# Nanobody replacements against a DUF3562 domain-containing protein

The site on this DUF3562 domain-containing protein posed a mixed chemical problem. Its helices and loops set acidic, basic and hydrophobic side chains close together, so a binder had to cover nonpolar surface without stranding polar groups away from water.

Target sequence: MSSHPPVDRQPAPQARAPRSADEIEKDFLDLMMSGIPADIAHDKFERLWDETNALAASTMMTSQALPYIALLKRMHTAFDERYPRRAG

Starting nanobody (VHH): EVQLLESGGGEVQPGGSLRLSCAASGFTFSSSVLSWYRQAPGKQREWVSTINKRYDTIYAESVKGRFTISRDNAKNTLYLQMSSLRAEDTAVYYCAKFVVRIGPGVKDYIGLYWGQGTLVTVKP

Structure prediction before any mutation:
Amino acid sequence: MSSHPPVDRQPAPQARAPRSADEIEKDFLDLMMSGIPADIAHDKFERLWDETNALAASTMMTSQALPYIALLKRMHTAFDERYPRRAG
Amino acid sequence: EVQLLESGGGEVQPGGSLRLSCAASGFTFSSSVLSWYRQAPGKQREWVSTINKRYDTIYAESVKGRFTISRDNAKNTLYLQMSSLRAEDTAVYYCAKFVVRIGPGVKDYIGLYWGQGTLVTVKP
């Protein structure tokens, strides 16, 4: 039986566990059906957007980026249509 | 014009530490998704770490626990603190800005803007 290492060492800073594009899209679809006020919807969308962006960036040199890139395009188009911002 | 300039590379012994910097200009740094990549001789450029505007970080498994990405939005500077360096960490390290541009009447663009790189050599 192996022993666990001592716990007195300070843990490394927590990194977010990577999610698949499908997992992120589930949350996006829940957001789109939520009926919440637009300001809250924009904040939740920005979180999903930033998460998907980071994962696309991290996988950009491989085919693993393709689902994230496709998701960015779908989310942007659907969200912008449902919750338009004032155009500058 | 997007500009990214890496510095802080050099030679170190195995187990040593280095801190890389990337000075940025020509874009809104505080809202950017920024990454470090590296390229060893004869290999493809590989992803090392990413940080977003909310300070969420993700790391390649090969560097997790040894490298720390951070940003200073007041100085428009991205950092990579490297520790417990190994020979396989020898590479040119690149700062990168991830760009997504999508909108009506505008051709979609998704890509990376690269710096010039800084060489890290871990002696055998």

All structures and binding outcomes here were computed, not measured. Residues are numbered sequentially along each chain, not by an antibody scheme. Each trial made one replacement in the running best, which at first was the starting nanobody.

## Trial 1: T50F

Per the model, T50F probably lowered affinity for the target. In the binder's CDR2, threonine had rested against target A54. The phenylalanine variant could not be placed reliably, so crowding by the ring was only a possible explanation.

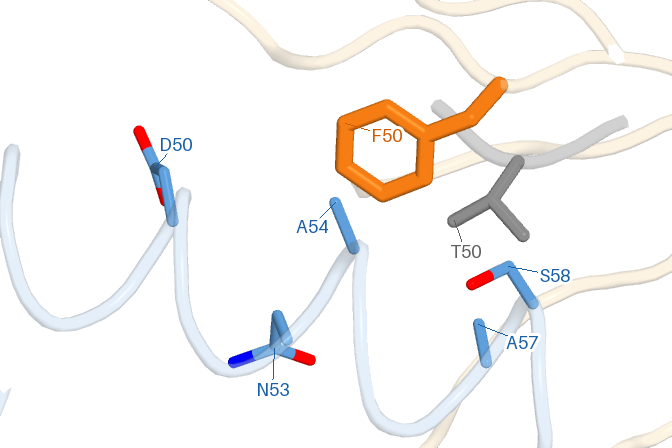
T50F beside target D50, N53, A54, A57 and S58, with the old side chain gray, the new one orange and target residues blue. In every panel, a dashed line is a polar contact in that particular model; the text goes by what most predictions agree on, which may be fewer bonds.

## Trial 2: Y59I

For the Y59I variant, predicted affinity held steady. Neither side chain at this CDR2 position made lasting contact with the target, which probably explained the indifference. Tyrosine stayed.

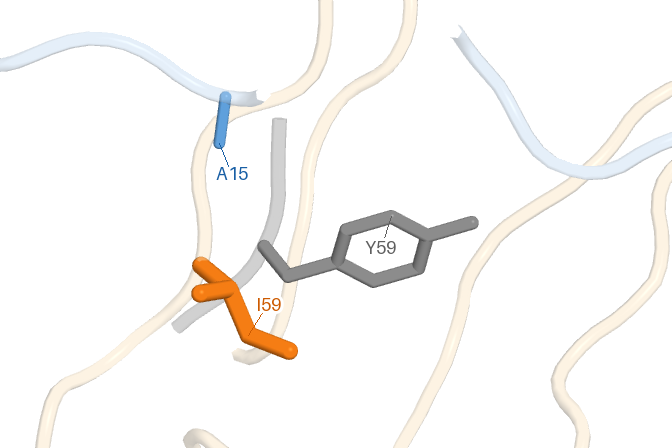
Y59I near target A15.

## Trial 3: I58E

According to the prediction, I58E made the binder worse at holding the target. This CDR2 isoleucine had lain against target A54 and L55. A charge plausibly suited that nonpolar patch poorly, though the variant's pose was too uncertain to tell.

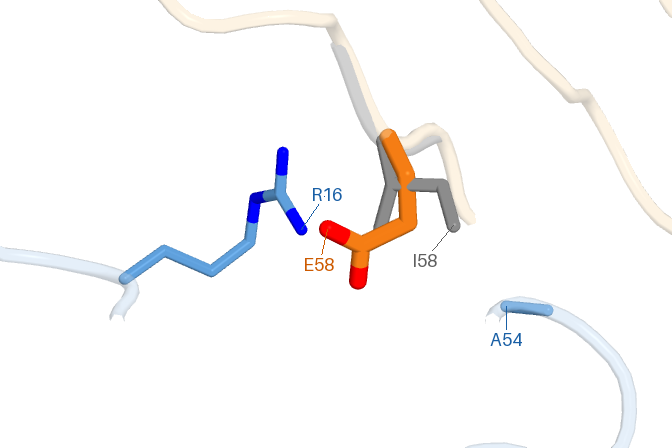
I58E near target R16 and A54, with the old binder laid onto the new pose.

## Trial 4: Y59F

The Y59F variant was expected to bind about as tightly as the running best. Removing the hydroxyl left binder position 59 still without a steady partner, and the starting design remained in place.

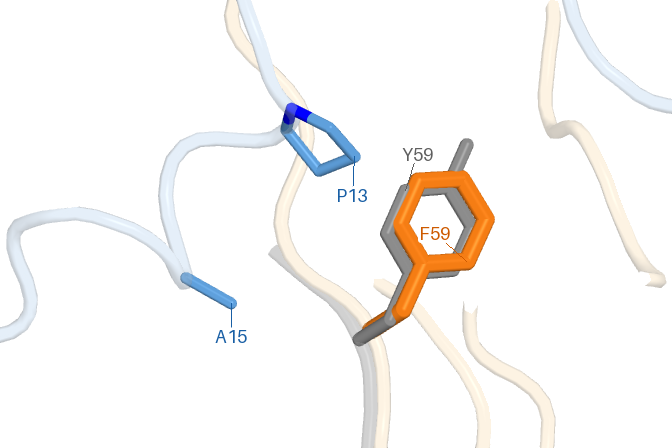
Y59F near target P13 and A15.

## Trial 5: V33T

In silico, the V33T variant's affinity improved greatly, and it became the running best. Both residues at this CDR1 position touched target N53. Elsewhere, binder F98 reached target L72, while binder K53 lost its salt bridge to target E46. Threonine keeps valine's branched shape but trades a methyl for a hydroxyl, which may have better suited the polar asparagine.

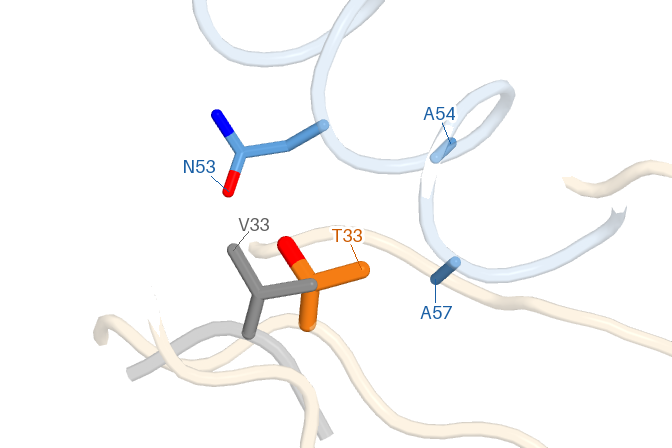
V33T beside target N53, A54 and A57.

## Trial 6: T33A

The T33A replacement badly hurt predicted binding. Alanine no longer reached target N53, binder N52 lost a hydrogen bond to the backbone of target D50, and binder R54 stopped packing against target R47 and D50. Taken with valine, this suggested that the position needed both reach and polarity.

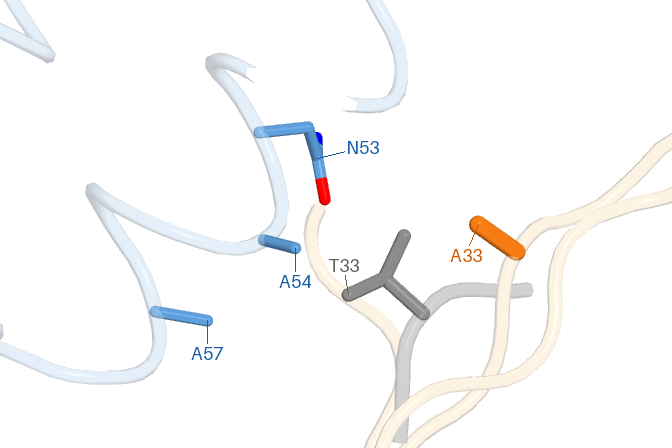
T33A beside target N53, A54 and A57.

## Trial 7: F98H

Per the model, F98H probably lowered affinity sharply. This CDR3 phenylalanine had spanned target N53, A56, A57, M60 and L72, of which histidine kept only A57. The smaller, more polar ring seemed a poor cover for this mostly hydrophobic surface.

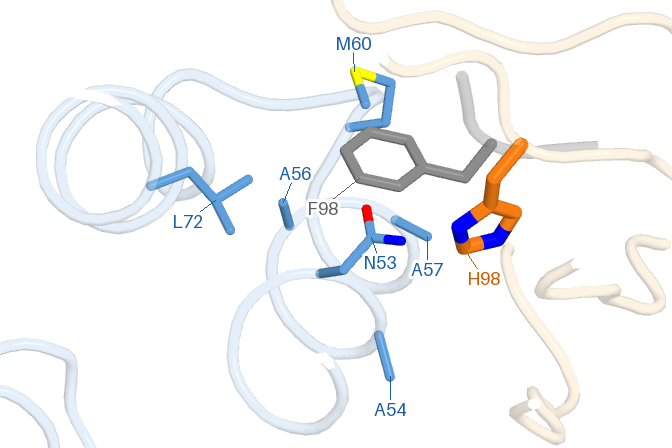
F98H among target N53, A56, A57, M60 and L72.

## Trial 8: I102S

For the I102S variant, computed affinity declined steeply. In CDR3, isoleucine had pressed against target K73 and H76, which serine only grazed. Lysine's carbon chain and histidine's ring both offer packing surface, and a short polar residue probably left it unused.

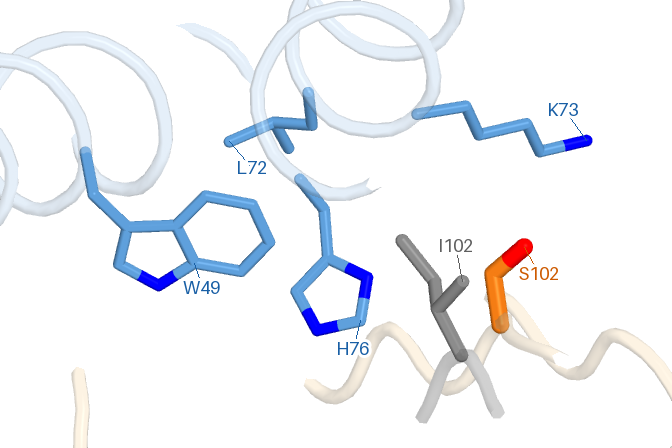
I102S near target W49, L72, K73 and H76.

## Trial 9: I58Q

According to the prediction, I58Q weakened the binder's hold. In the running best, isoleucine touched target L55 and S58. Glutamine kept the first contact and hydrogen-bonded to target S58, as did binder T50. The added bonds apparently did not repay the loss of a hydrophobic side chain, perhaps because polar groups must shed water to form them.

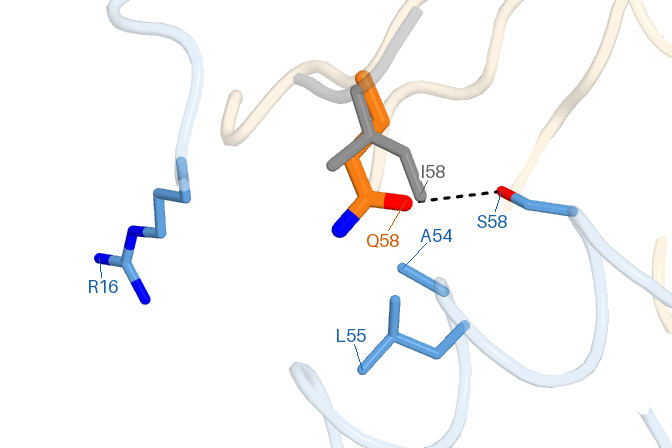
I58Q beside target R16, A54, L55 and S58.

## Trial 10: F98W

The F98W variant was expected to bind far less tightly than the running best. Tryptophan kept most of phenylalanine's contacts and hydrogen-bonded to target N53, but lost target L72. Binder N52 and R54 also lost contacts with target D50, hinting that the larger ring disturbed the seating of CDR2 in this design.

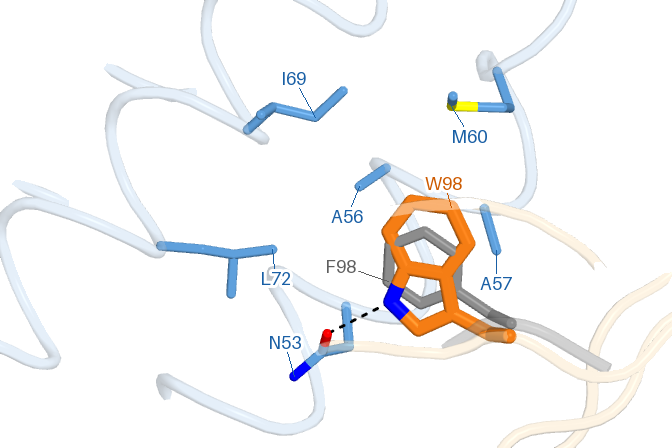
F98W among target N53, A56, A57, M60, I69 and L72.

## Trial 11: L112I

In silico, the L112I variant's affinity fell far below that of the running best. Either isomer at this CDR3 position touched target M60, although binder F98 lost target L72. Branching closer to the backbone may have shifted the loop, but the contacts did not explain so large a drop.

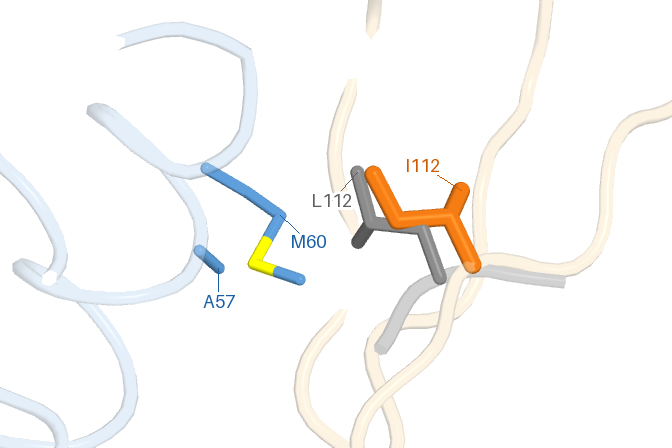
L112I beside target A57 and M60.

## Trial 12: D56E

The D56E replacement helped predicted binding and was carried forward with V33T. Aspartate in CDR2 had only brushed target Q14 and R16, whereas glutamate lay against that arginine and formed a salt bridge with it. The extra methylene probably brought the charge within reach. Binder Y55 and T57 also gained contacts along the same target loop, at Q10 and P13 respectively.

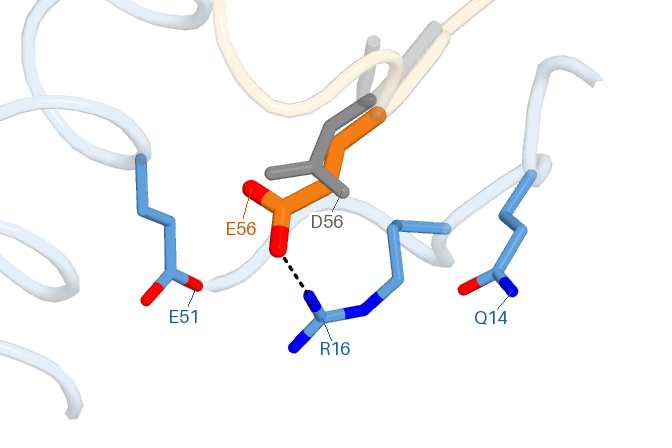
D56E near target Q14, R16 and E51.

## Trial 13: I102F

Per the model, I102F probably left affinity about the same. The ring added target W49 and L72 to isoleucine's contacts with target K73 and H76, but binder F98 lost target L72 and binder I110 lost target K73. Gains and losses may have cancelled, and isoleucine stayed.

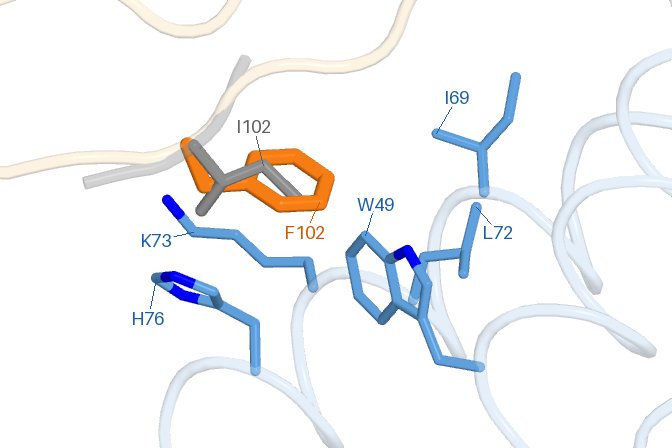
I102F among target W49, I69, L72, K73 and H76.

## Trial 14: I102V

For the I102V variant, modelled affinity declined. Valine still touched target K73 and H76, but the neighboring losses seen with phenylalanine recurred without the ring's extra coverage. Together with serine, this suggested a need for at least isoleucine's nonpolar bulk.

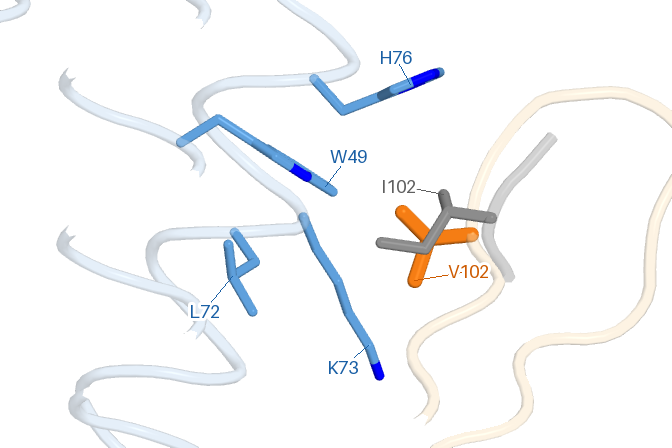
I102V near target W49, L72, K73 and H76.

## Trial 15: I58W

According to the prediction, I58W made the binder better at holding the target, and it joined the running best. Tryptophan kept isoleucine's contacts with target A54 and L55 and added target R16, P18 and E51. Its broad ring bridged the target's helix and loop, which probably outweighed a few contacts lost elsewhere.

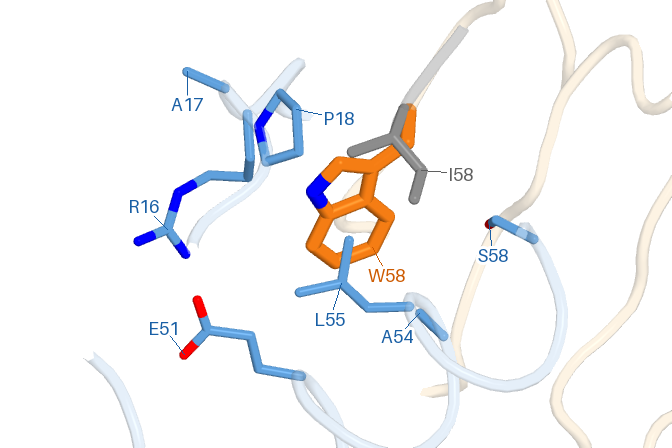
I58W among target R16, P18, E51, A54 and L55.

## Trial 16: R54Y

The R54Y variant was expected to bind less tightly than the running best. This CDR2 arginine had formed a salt bridge with target D50 despite lying near the like charge of target R47. Tyrosine touched both but gave up the bridge, and binder N52 lost its hydrogen bond to the target backbone. New salt bridges from binder K53 and E56 apparently did not compensate.

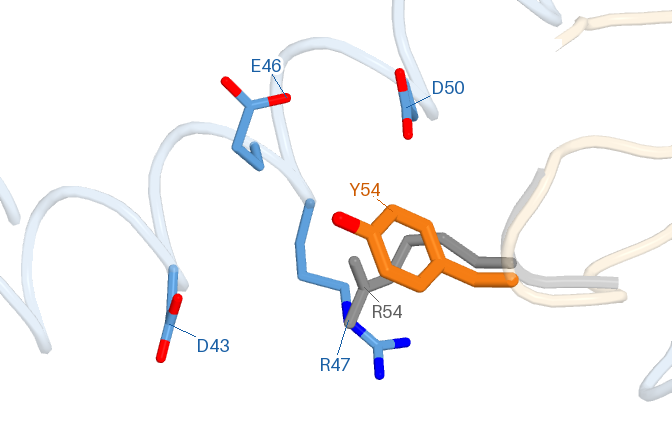
R54Y near target D43, E46, R47 and D50.

## Trial 17: Y55S

In silico, the Y55S variant's affinity was on par with the running best. Serine lost this CDR2 tyrosine's contacts with target Q10 and P11 but kept the hydrogen bond between its backbone and that of target Q14. The backbone may have mattered more than the ring here. Tyrosine was retained.

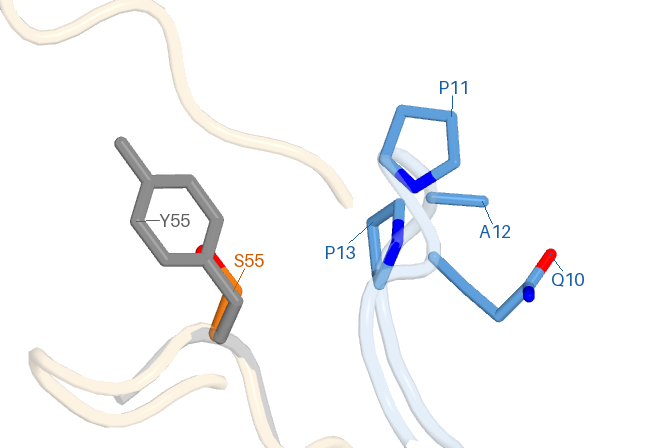
Y55S beside target Q10, P11, A12 and P13.

## Trial 18: F98W

The F98W replacement, now made alongside D56E and I58W, was neutral for predicted binding and was not kept. Tryptophan again traded contact with target L72 for a hydrogen bond to target N53, and binder N52 again lost its bond to target D50. A better anchored CDR2 may have absorbed a change that had been very costly in trial 10, though no variant showed which replacement allowed this.

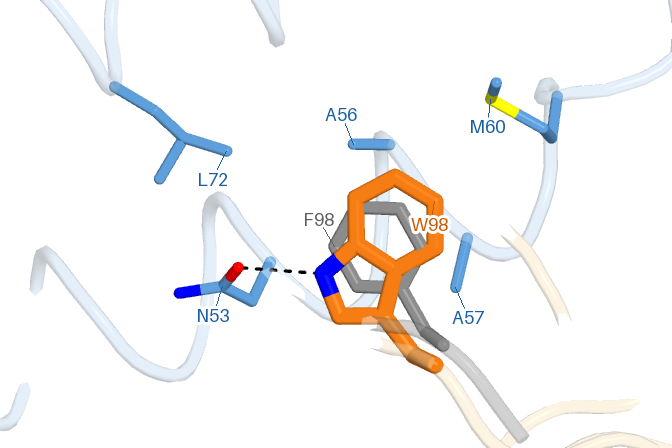
F98W among target N53, A56, A57, M60 and L72.

## Trial 19: R54Q

Per the model, R54Q probably did not alter affinity. Glutamine exchanged arginine's salt bridge and nearby repulsion for hydrogen bonds to target R47 and D50. Set beside tyrosine, it suggested that polar bonding here mattered more than positive charge. Arginine stayed.

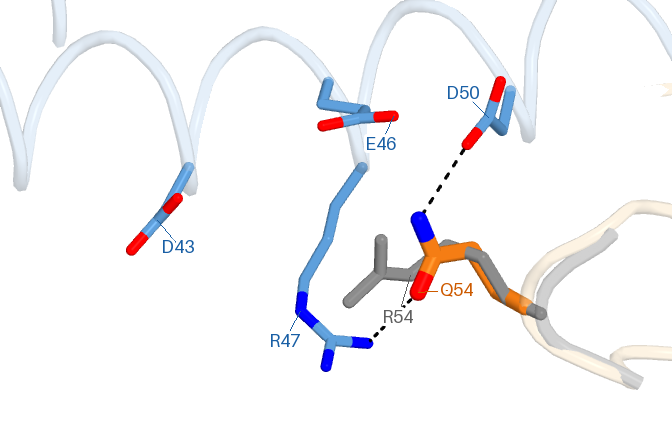
R54Q near target D43, E46, R47 and D50.

## The design with V33T, D56E and I58W

The best design overall carried V33T, D56E and I58W. It was predicted to bind far better than the start, and its interface was modelled with confidence.

Final sequence: EVQLLESGGGEVQPGGSLRLSCAASGFTFSSSTLSWYRQAPGKQREWVSTINKRYETWYAESVKGRFTISRDNAKNTLYLQMSSLRAEDTAVYYCAKFVVRIGPGVKDYIGLYWGQGTLVTVKP

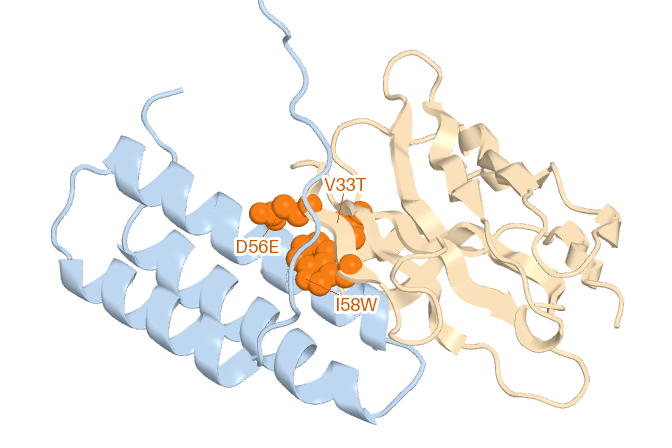
The final complex, with the target pale blue, the binder pale orange and the side chains changed by V33T, D56E and I58W as orange spheres.

## What this target wants from a binder

The predictions favored hydrophobic CDR3 residues against the target's helices and the adjoining loop: phenylalanine at binder position 98, isoleucine or phenylalanine at 102, and leucine at 112. The binder's framework residues Y37, W47 and W114 also contacted the target but were never varied.

In CDR1 and CDR2, they favored a small, polar threonine at 33, a glutamate at 56 long enough to pair with target R16, and a broad tryptophan at 58 spanning helix and loop. Binder position 54 accepted arginine or glutamine, both of which bonded to target D50, while 55 and 59 tolerated the replacements tried.

On the binder, the predictions argued against phenylalanine at 50, alanine or valine at 33, glutamate or glutamine at 58, tyrosine at 54, histidine at 98, smaller residues at 102 and isoleucine at 112. Tryptophan at 98 was at best neutral, and its cost depended on the rest of the interface.